Student: The target is a DUF4364 family protein from Bacillota: MPDVLPFYKLIILYMLSRVDFTLTKIQISDFMMEKEYTNNFLSLQQAINELIDAGLVEGNYIRNHTHLNITEKGEETLSFFGNRIDYTIKTDIDSYLKENGLKLRNEVSVLSDYMKASTGEYEAHLIAKDKGIRLVDITLSVPMEETAISICDKWQEKNQEIYQYLVSQLF

The starting minibinder is: QIAEEISDFRYFLKRRIERFSEKLSSNISSEELRDFKSEMKKQFNEFLPHVADDASPEEWKELLRIWEELQRDLRKLERKHQ

Folding the sequences together gives this model.
């Protein structure tokens, strides 16, 4: 049975190399399924995990989603093996990113999570980006988990308004 | 992380079924439908031990719900194919 892991890994590296923002595991999986490059969930997850373990891709877990970016070592690996990627596959990736790039970027541009501090309170971490540039990076301490959850949920809706308010008050 | 893997797996199953349903036409044989159903069940059966040892009771309930949803979706495909 042919080993699909090298194929998955090269596609993932190439895809991540073509954007200046992170992609989530789900965003990559959607592409792979749409183009019918994968029909096996565990094999795809294994390829992603091996890329992370080898230091070719970095993963950052934020609010139930792992965000991936290519590393310098991953770029170097792609430079050696990227010509093994069929031209048709590169065209599929580039066309998909051209057609969906704004949507993909917006999906990873508004991020929130929370954690319980060792002192007992909860810290909500709120990030908003525009065109890959981090505009806001806020940490709020709150006493109750329910409050932290609500803040993270509302951040999805309120981030632009809050950013504009901060600018209006501080500049 | 186990919660993310379970959620991602559910999404994967739903997307595979959705795409197969879109291809369901006069060109899809009964054998192809049977093979697809078998493949979906096989992937669930392979996924379950991957997460089983670390899954919480809440996550086990979600896994059972995903299995039941898969069975219902596969039966819908079967009826649609006629």
């Amino acid at each position: 049975m042919p080993d699909v892991l090298p194929f998955y890994k090269l596609i993932i590296l190439y895809m991540l190399s073509r954007v200046d923002f992170t992609l989530t595991k789900i965003q990559i999986s959607d592409f792979m399924m749409e183009k019918e490059y994968t029909n096996n969930f565990l094999s795809l997850q294994q390829a992603i995990n091996e890329l992370i373990d080898a230091g070719l891709v970095e993963g950052n877990y934020i609010r139930n989603h792992t965000h991936l970016n290519i590393t310098e070592k991953g770029e170097e690996t792609l430079s050696f093996f990227g010509n093994r990627i069929d031209y048709t596959i590169k065209t599929d990736i580039d066309s998909y990113l051209k057609e969906n790039g704004l949507k993909l970027r917006n999906e990873v541009s508004v991020l929130s999570d929370y954690m319980k501090a060792s002192t007992g309170e909860y810290e909500a971490h709120l990030i908003a980006k525009d065109k890959g540039i981090r505009l806001v990076d806020i940490t709020l301490s709150v006493p109750m988990e329910e409050t932290a959850i609500s803040i993270c949920d509302k951040w999805q809706e309120k981030n632009q308004e809050i950013y504009q308010y901060l600018v209006s008050q501080l500049f | 992380q186990i919660a993310e893997e379970i959620s991602d797996f559910r999404y994967f199953l739903k997307r595979r079924i959705e795409r197969f349903s879109e291809k369901l036409s006069s060109n899809i044989s009964s054998e192809e439908l049977r093979d697809f159903k078998s493949e979906m069940k096989k992937q669930f059966n392979e996924f379950l031990p991957h997460v089983a040892d670390d899954a919480s009771p809440e996550e086990w309930k979600e896994l059972l719900r995903i299995w039941e949803e898969l069975q219902r979706d596969l039966r819908k495909l079967e009826r649609k194919h006629q």

Tutor: Every structure and binding effect here is a computational prediction, not a measurement.

Student: How does binding shift, if at all, with the binder edits Tyr11Trp, Lys23Asn and Gln43Thr?

Tutor: Tyr11, on helix 1, lies against target Ile26, Asp30 and Met33 and hydrogen-bonds to Asp30. Lys23 pairs with target Glu36, and Gln43, on helix 2, bonds to the target backbone at Asn39 and Phe41. Predicted binding shifts downward. Trp11 still packs, but all those polar links disappear, which probably explains the drop.

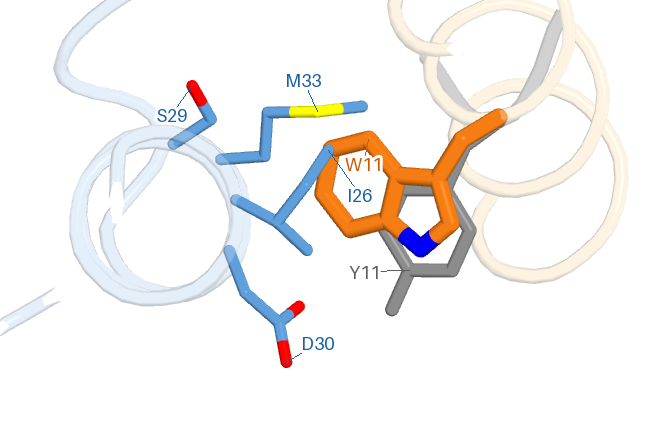
Tyr11Trp beside target Ile26, Ser29, Asp30 and Met33, with the old side chain gray, the new one orange and target residues blue. Only one of the repeated predictions is pictured each time, with dashes for its possible hydrogen bonds; the text goes by what most predictions agree on, which may be fewer bonds.

Student: How would you rate Glu4Gln, Tyr11Ile and Phe12Met?

Tutor: Glu4 nestles among target Tyr61, Asn64, His65 and Thr66, hydrogen-bonding to Thr66's side chain and backbone. Tyr11 bonds to target Asp30, and Phe12 covers target Met33 and Asn39 through Phe41. Very harmful, by prediction, with no reliable placement on the target. Losing a charge and two rings together may be too much.

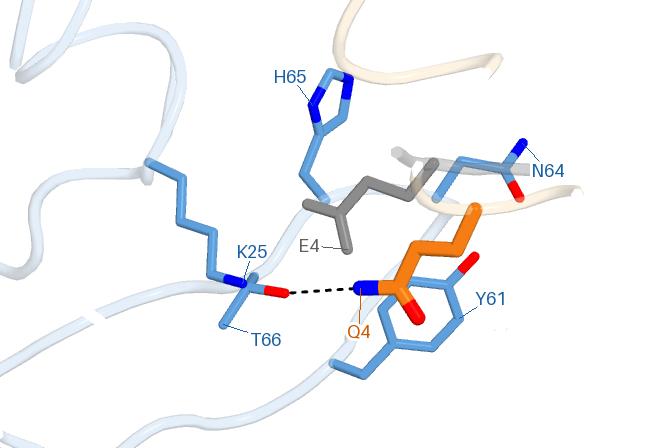
Glu4Gln near target Tyr61, Asn64, His65 and Thr66.

Student: What happens with Phe9Tyr, Arg15Lys and Lys23Met?

Tutor: Phe9 touches target Phe41, while Arg15 and Lys23 form salt bridges with target Asp30 and Glu36. Predicted binding gets much weaker. Tyr9 keeps its contact, but both bridges go, although Lys15 is still positive. This acidic surface may need arginine's reach as well as its charge.

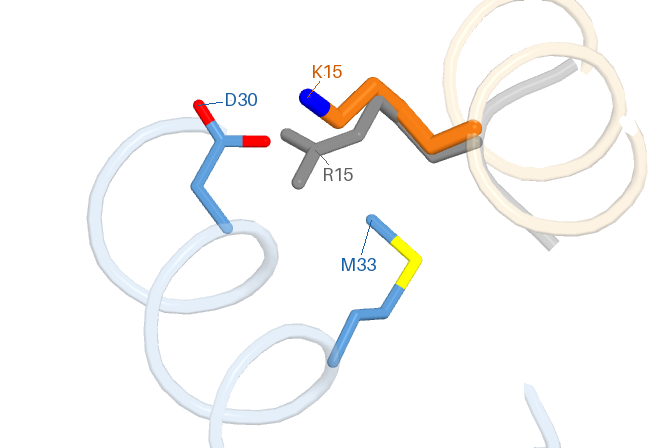
Arg15Lys beside target Asp30 and Met33.

Student: Do Phe12Met, Arg15Met and Glu39Ala strengthen, weaken or preserve binding?

Tutor: Phe12 and Arg15 both lean on target Met33, Arg15 also pairs with target Asp30, and the binder's Glu39 only grazes target Asn39. They weaken it greatly, by this estimate, leaving no dependable pose. Methionine presumably replaces neither a flat ring nor a charge.

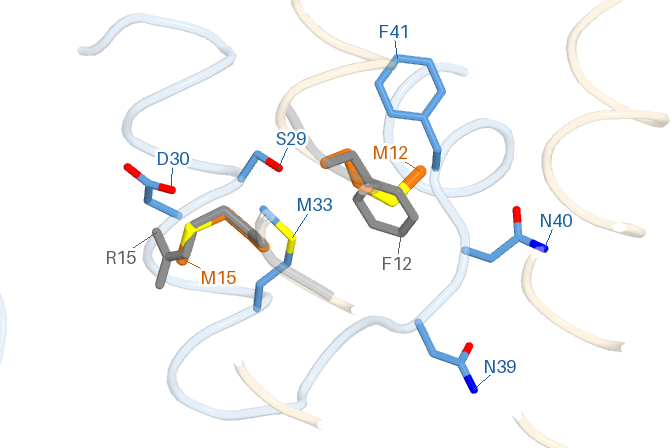
Phe12Met and Arg15Met near target Asp30, Met33 and Phe41.

Student: I only want mutants that improve binding. Does Ala3Asp with Asp8Trp qualify?

Tutor: Ala3 has no lasting contact, and Asp8 sits against target Ile26 and Phe41. It qualifies: predicted binding rises, making this the best design so far. Asp3 hydrogen-bonds to target Tyr61. Trp8 keeps the old neighbours, adds target Lys25, Ser29, Leu44, Gln45 and Ile48, and hydrogen-bonds to Ser29. The binder's Glu5 also engages target Lys25 and Gln45. A ring probably suits this largely hydrophobic pocket better than a carboxylate, though either edit could contribute.

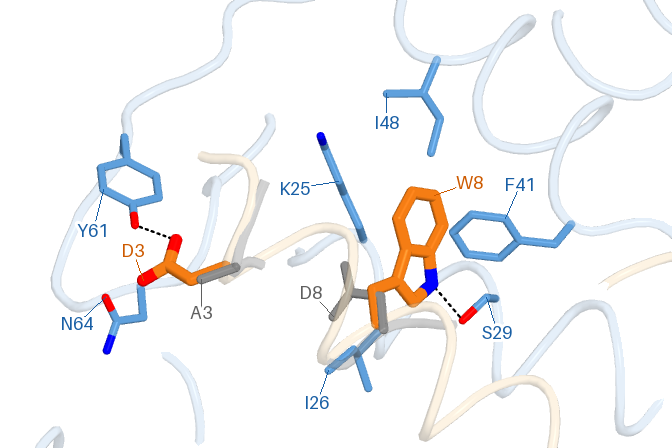
Asp8Trp and Ala3Asp near target Ile26, Ser29, Phe41 and Tyr61.

Student: Building on that, does binding shift with Glu4Arg and Trp8Gln?

Tutor: Glu4 holds target Thr66, and Trp8 fills the pocket by target Ile26 and Phe41. It shifts sharply downward in the prediction, and no convincing complex forms. Arginine cannot accept hydrogen bonds as glutamate does, and glutamine likely leaves the pocket underfilled.

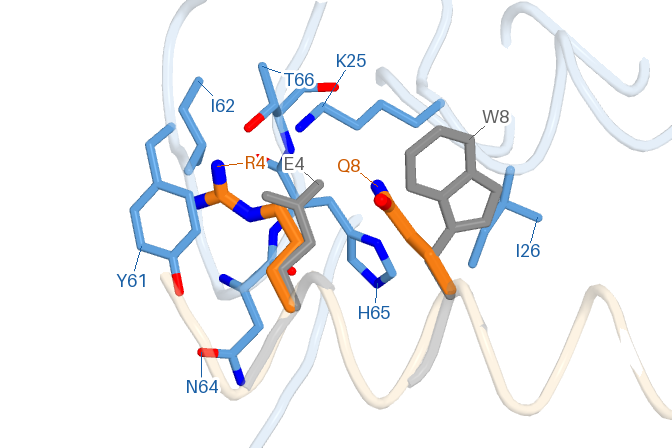
Trp8Gln and Glu4Arg near target Lys25, Ile26, Tyr61 and Thr66.

Student: What is your rating for Glu5Trp and Arg15Asp?

Tutor: Glu5 links to target Lys25 and Gln45, and Arg15 to target Asp30. Most likely very harmful; the modelled binding position becomes uncertain. Asp15 would put like charges face to face, and Trp5 might crowd its polar neighbours.

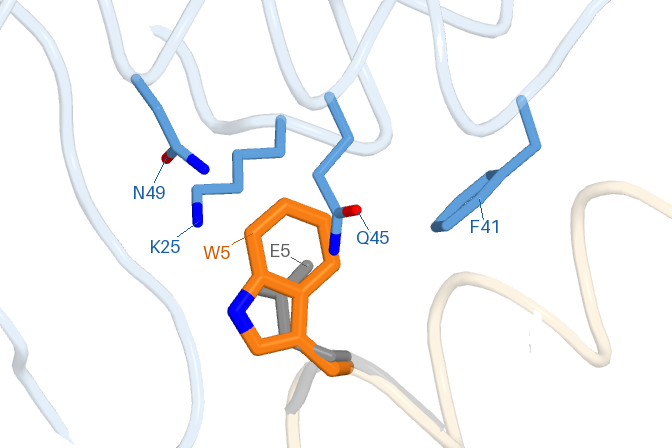
Glu5Trp near target Lys25, Phe41 and Gln45.

Student: What if we go with Trp8Tyr and Lys23Arg?

Tutor: Trp8 spans the pocket from target Lys25 to Ile48, and Lys23 pairs with target Glu36. Binding is predicted to get much weaker. Tyr8 hydrogen-bonds to target His65 but leaves Ser29, Leu44, Gln45 and Ile48. Arg23 has no stable partner and Glu5 loses its links, although the binder's Arg15 and Arg19 gain bridges to target Glu34. Perhaps the hydroxyl draws the ring out of the pocket, but the edits cannot be separated.

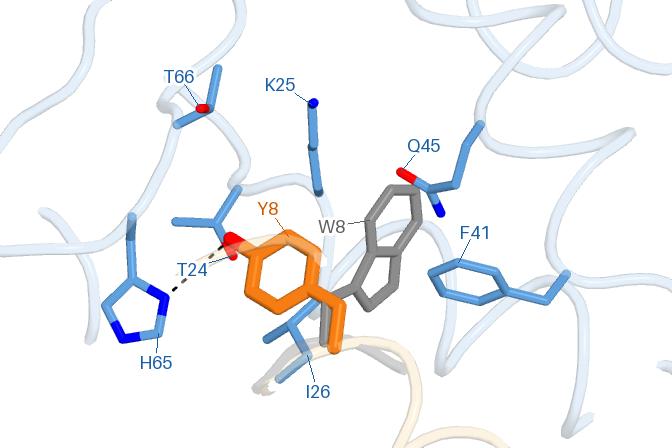
Trp8Tyr near target Lys25, Ile26, Phe41 and His65.

Student: What is your best estimate for Arg19Leu, Asp35Ala and His50Lys?

Tutor: Arg19 packs against target Met33 and Glu34, bonds to their backbone and pairs with target Glu36. On helix 2, Asp35 makes no steady contact and His50 touches target Leu42. They strengthen binding, by this estimate, and this becomes the best design so far. Leu19 keeps only Met33, Lys50 still touches Leu42, Ala35 stays clear, and Arg15 gains a bridge to target Glu34. Leucine may suit the nonpolar methionine, but the contacts do not fully explain the gain.

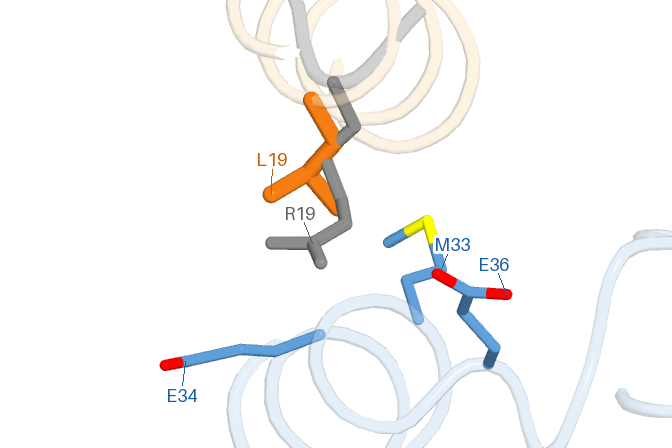
Arg19Leu beside target Met33, Glu34 and Glu36.

Student: With those edits kept, do Glu4Met and Tyr11Phe qualify as an improvement?

Tutor: Glu4 hydrogen-bonds to target Thr66, and Tyr11 to target Asp30. They don't; predicted binding falls steeply, with no trustworthy pose. Both replacements keep similar bulk but lack the bonding oxygens, suggesting that shape alone is insufficient at one or both sites.

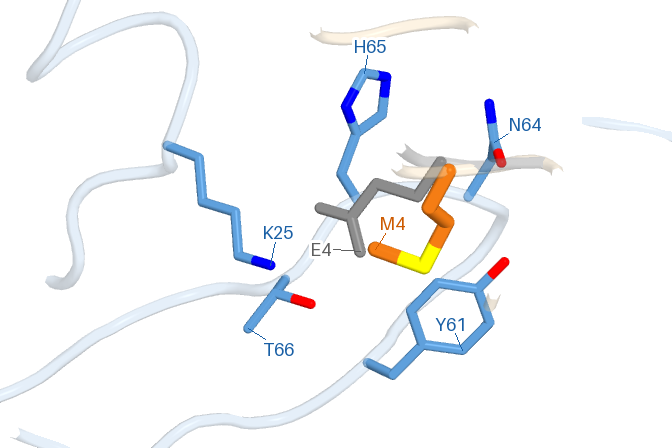
Glu4Met near target Lys25, Tyr61, His65 and Thr66.

Student: Which way does binding shift with Glu4Tyr, Arg16Val and Gln43Asn?

Tutor: Glu4 sits by target Thr66. Arg16 lies along target Met33 and, like Gln43, bonds to target Asn39's backbone. Far downward, as modelled, and the docking is uncertain. Valine cannot make that side-chain bond, asparagine may fall short, and tyrosine may not fit glutamate's niche.

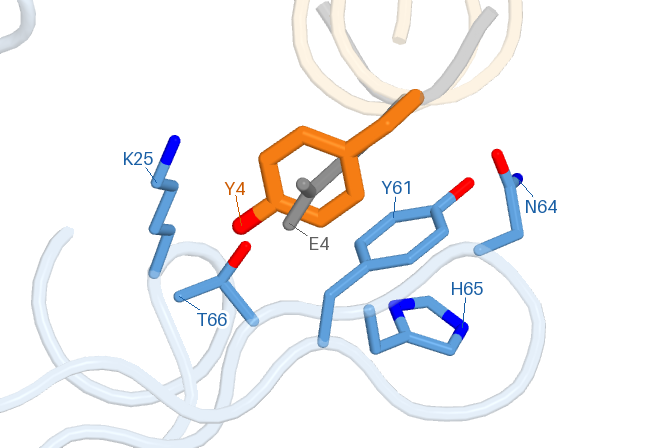
Glu4Tyr near target Tyr61, Asn64, His65 and Thr66.

Student: How do Asp3Phe, Phe9Ile and Phe12Ile rate?

Tutor: Asp3 bonds to target Tyr61, while Phe9 and Phe12 both meet target Phe41. Very harmful, the prediction says, with no settled arrangement. Phe3 cannot keep the hydrogen bond, and branched isoleucines probably match Phe41 less well than rings do.

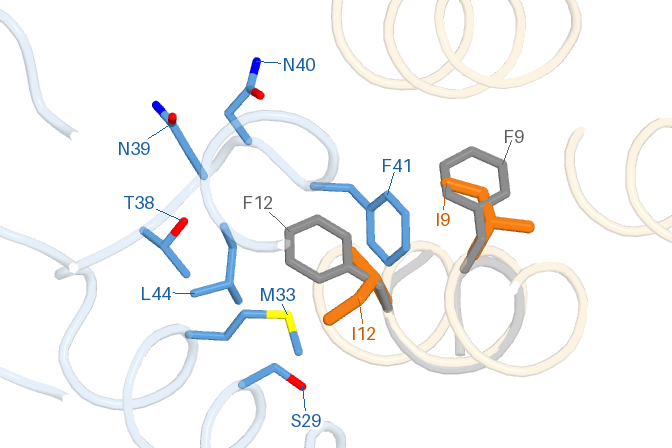
Phe12Ile and Phe9Ile near target Met33, Asn39 and Phe41.

Student: What happens to binding with Glu5Tyr, Ser7His and Phe12Leu?

Tutor: Glu5 engages target Lys25 and Gln45, Ser7 has no regular partner, and Phe12 lies between target Met33 and Phe41. Expected binding gets much weaker, and the binder has no clear placement. As with methionine and isoleucine, leucine may be a poor substitute for the ring at 12, though the other edits could be responsible.

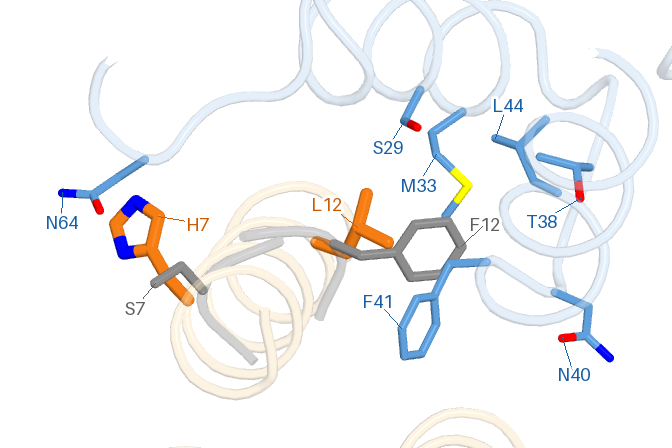
Phe12Leu and Ser7His near target Met33, Phe41 and Asn64.

Student: Would Glu5Tyr, Phe9Tyr and Arg16Leu strengthen, weaken or preserve it?

Tutor: Glu5 pairs with target Lys25, Phe9 touches target Phe41, and Arg16 bonds to target Asn39's backbone. They weaken it greatly, by this estimate, and no credible pose emerges. Tyr9 kept its contact earlier, so I suspect the bulk at 5 or the missing hydrogen-bond donor at 16.

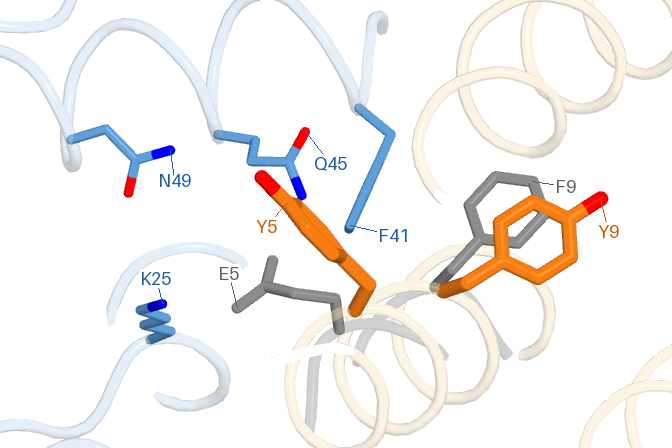
Glu5Tyr and Phe9Tyr near target Lys25, Phe41 and Gln45.

Student: Do Glu5Asp and Trp8Phe count as an improvement?

Tutor: Glu5 links to target Lys25 and Gln45; Trp8 fills the pocket and bonds to target Ser29. They don't; predicted binding is about flat, so the best design so far stays. Asp5 keeps only the Gln45 bond. Phe8 packs against target Lys25, Ile26, Ser29 and Phe41 without a hydrogen bond. Apparently a smaller nonpolar ring can suffice, and the Lys25 bridge is dispensable here.

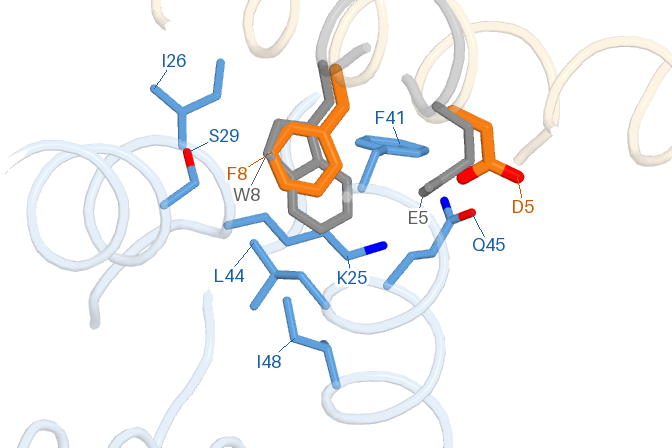
Trp8Phe and Glu5Asp near target Lys25, Ile26, Phe41 and Gln45.

Student: Which design is best overall?

Tutor: The one carrying Ala3Asp, Asp8Trp, Arg19Leu, Asp35Ala and His50Lys. It is predicted to bind far better than the start, with a confidently modelled interface: QIDEEISWFRYFLKRRIELFSEKLSSNISSEELRAFKSEMKKQFNEFLPKVADDASPEEWKELLRIWEELQRDLRKLERKHQ

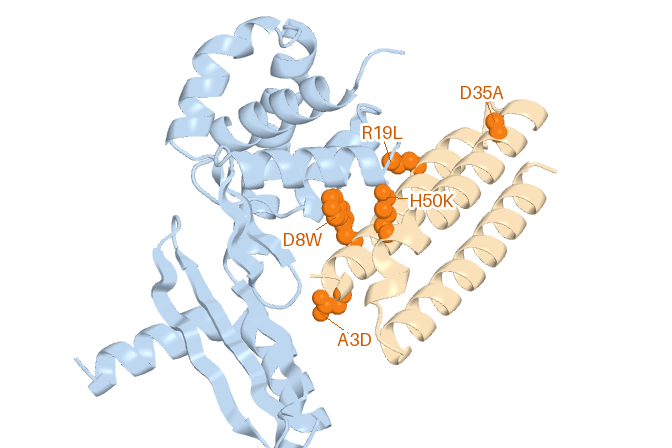
The final complex, with the target pale blue, the binder pale orange and side chains that differ from the start as orange spheres.

Student: So what does this target want from a binder?

Tutor: Edits always came in groups, so each position's role is an inference. The predictions favor an aromatic face on helix 1: tryptophan or phenylalanine at 8, in the pocket by target Ile26 and Phe41, and phenylalanines at 9 and 12 against Phe41.

Around it they favor matched polar groups: Glu4 for target Thr66, an acid at 5 for target Gln45, Tyr11 and Arg15 for target Asp30, Lys23 for target Glu36, and Arg16 and Gln43 for the target backbone near Asn39. Asp3, Leu19 and Lys50 fit at the edges.

They disfavor replacing Glu4 or Arg15, even conservatively, as well as rings at 5, tyrosine or a small polar residue at 8, aliphatic side chains at 12, and shorter ones at 16 or 43.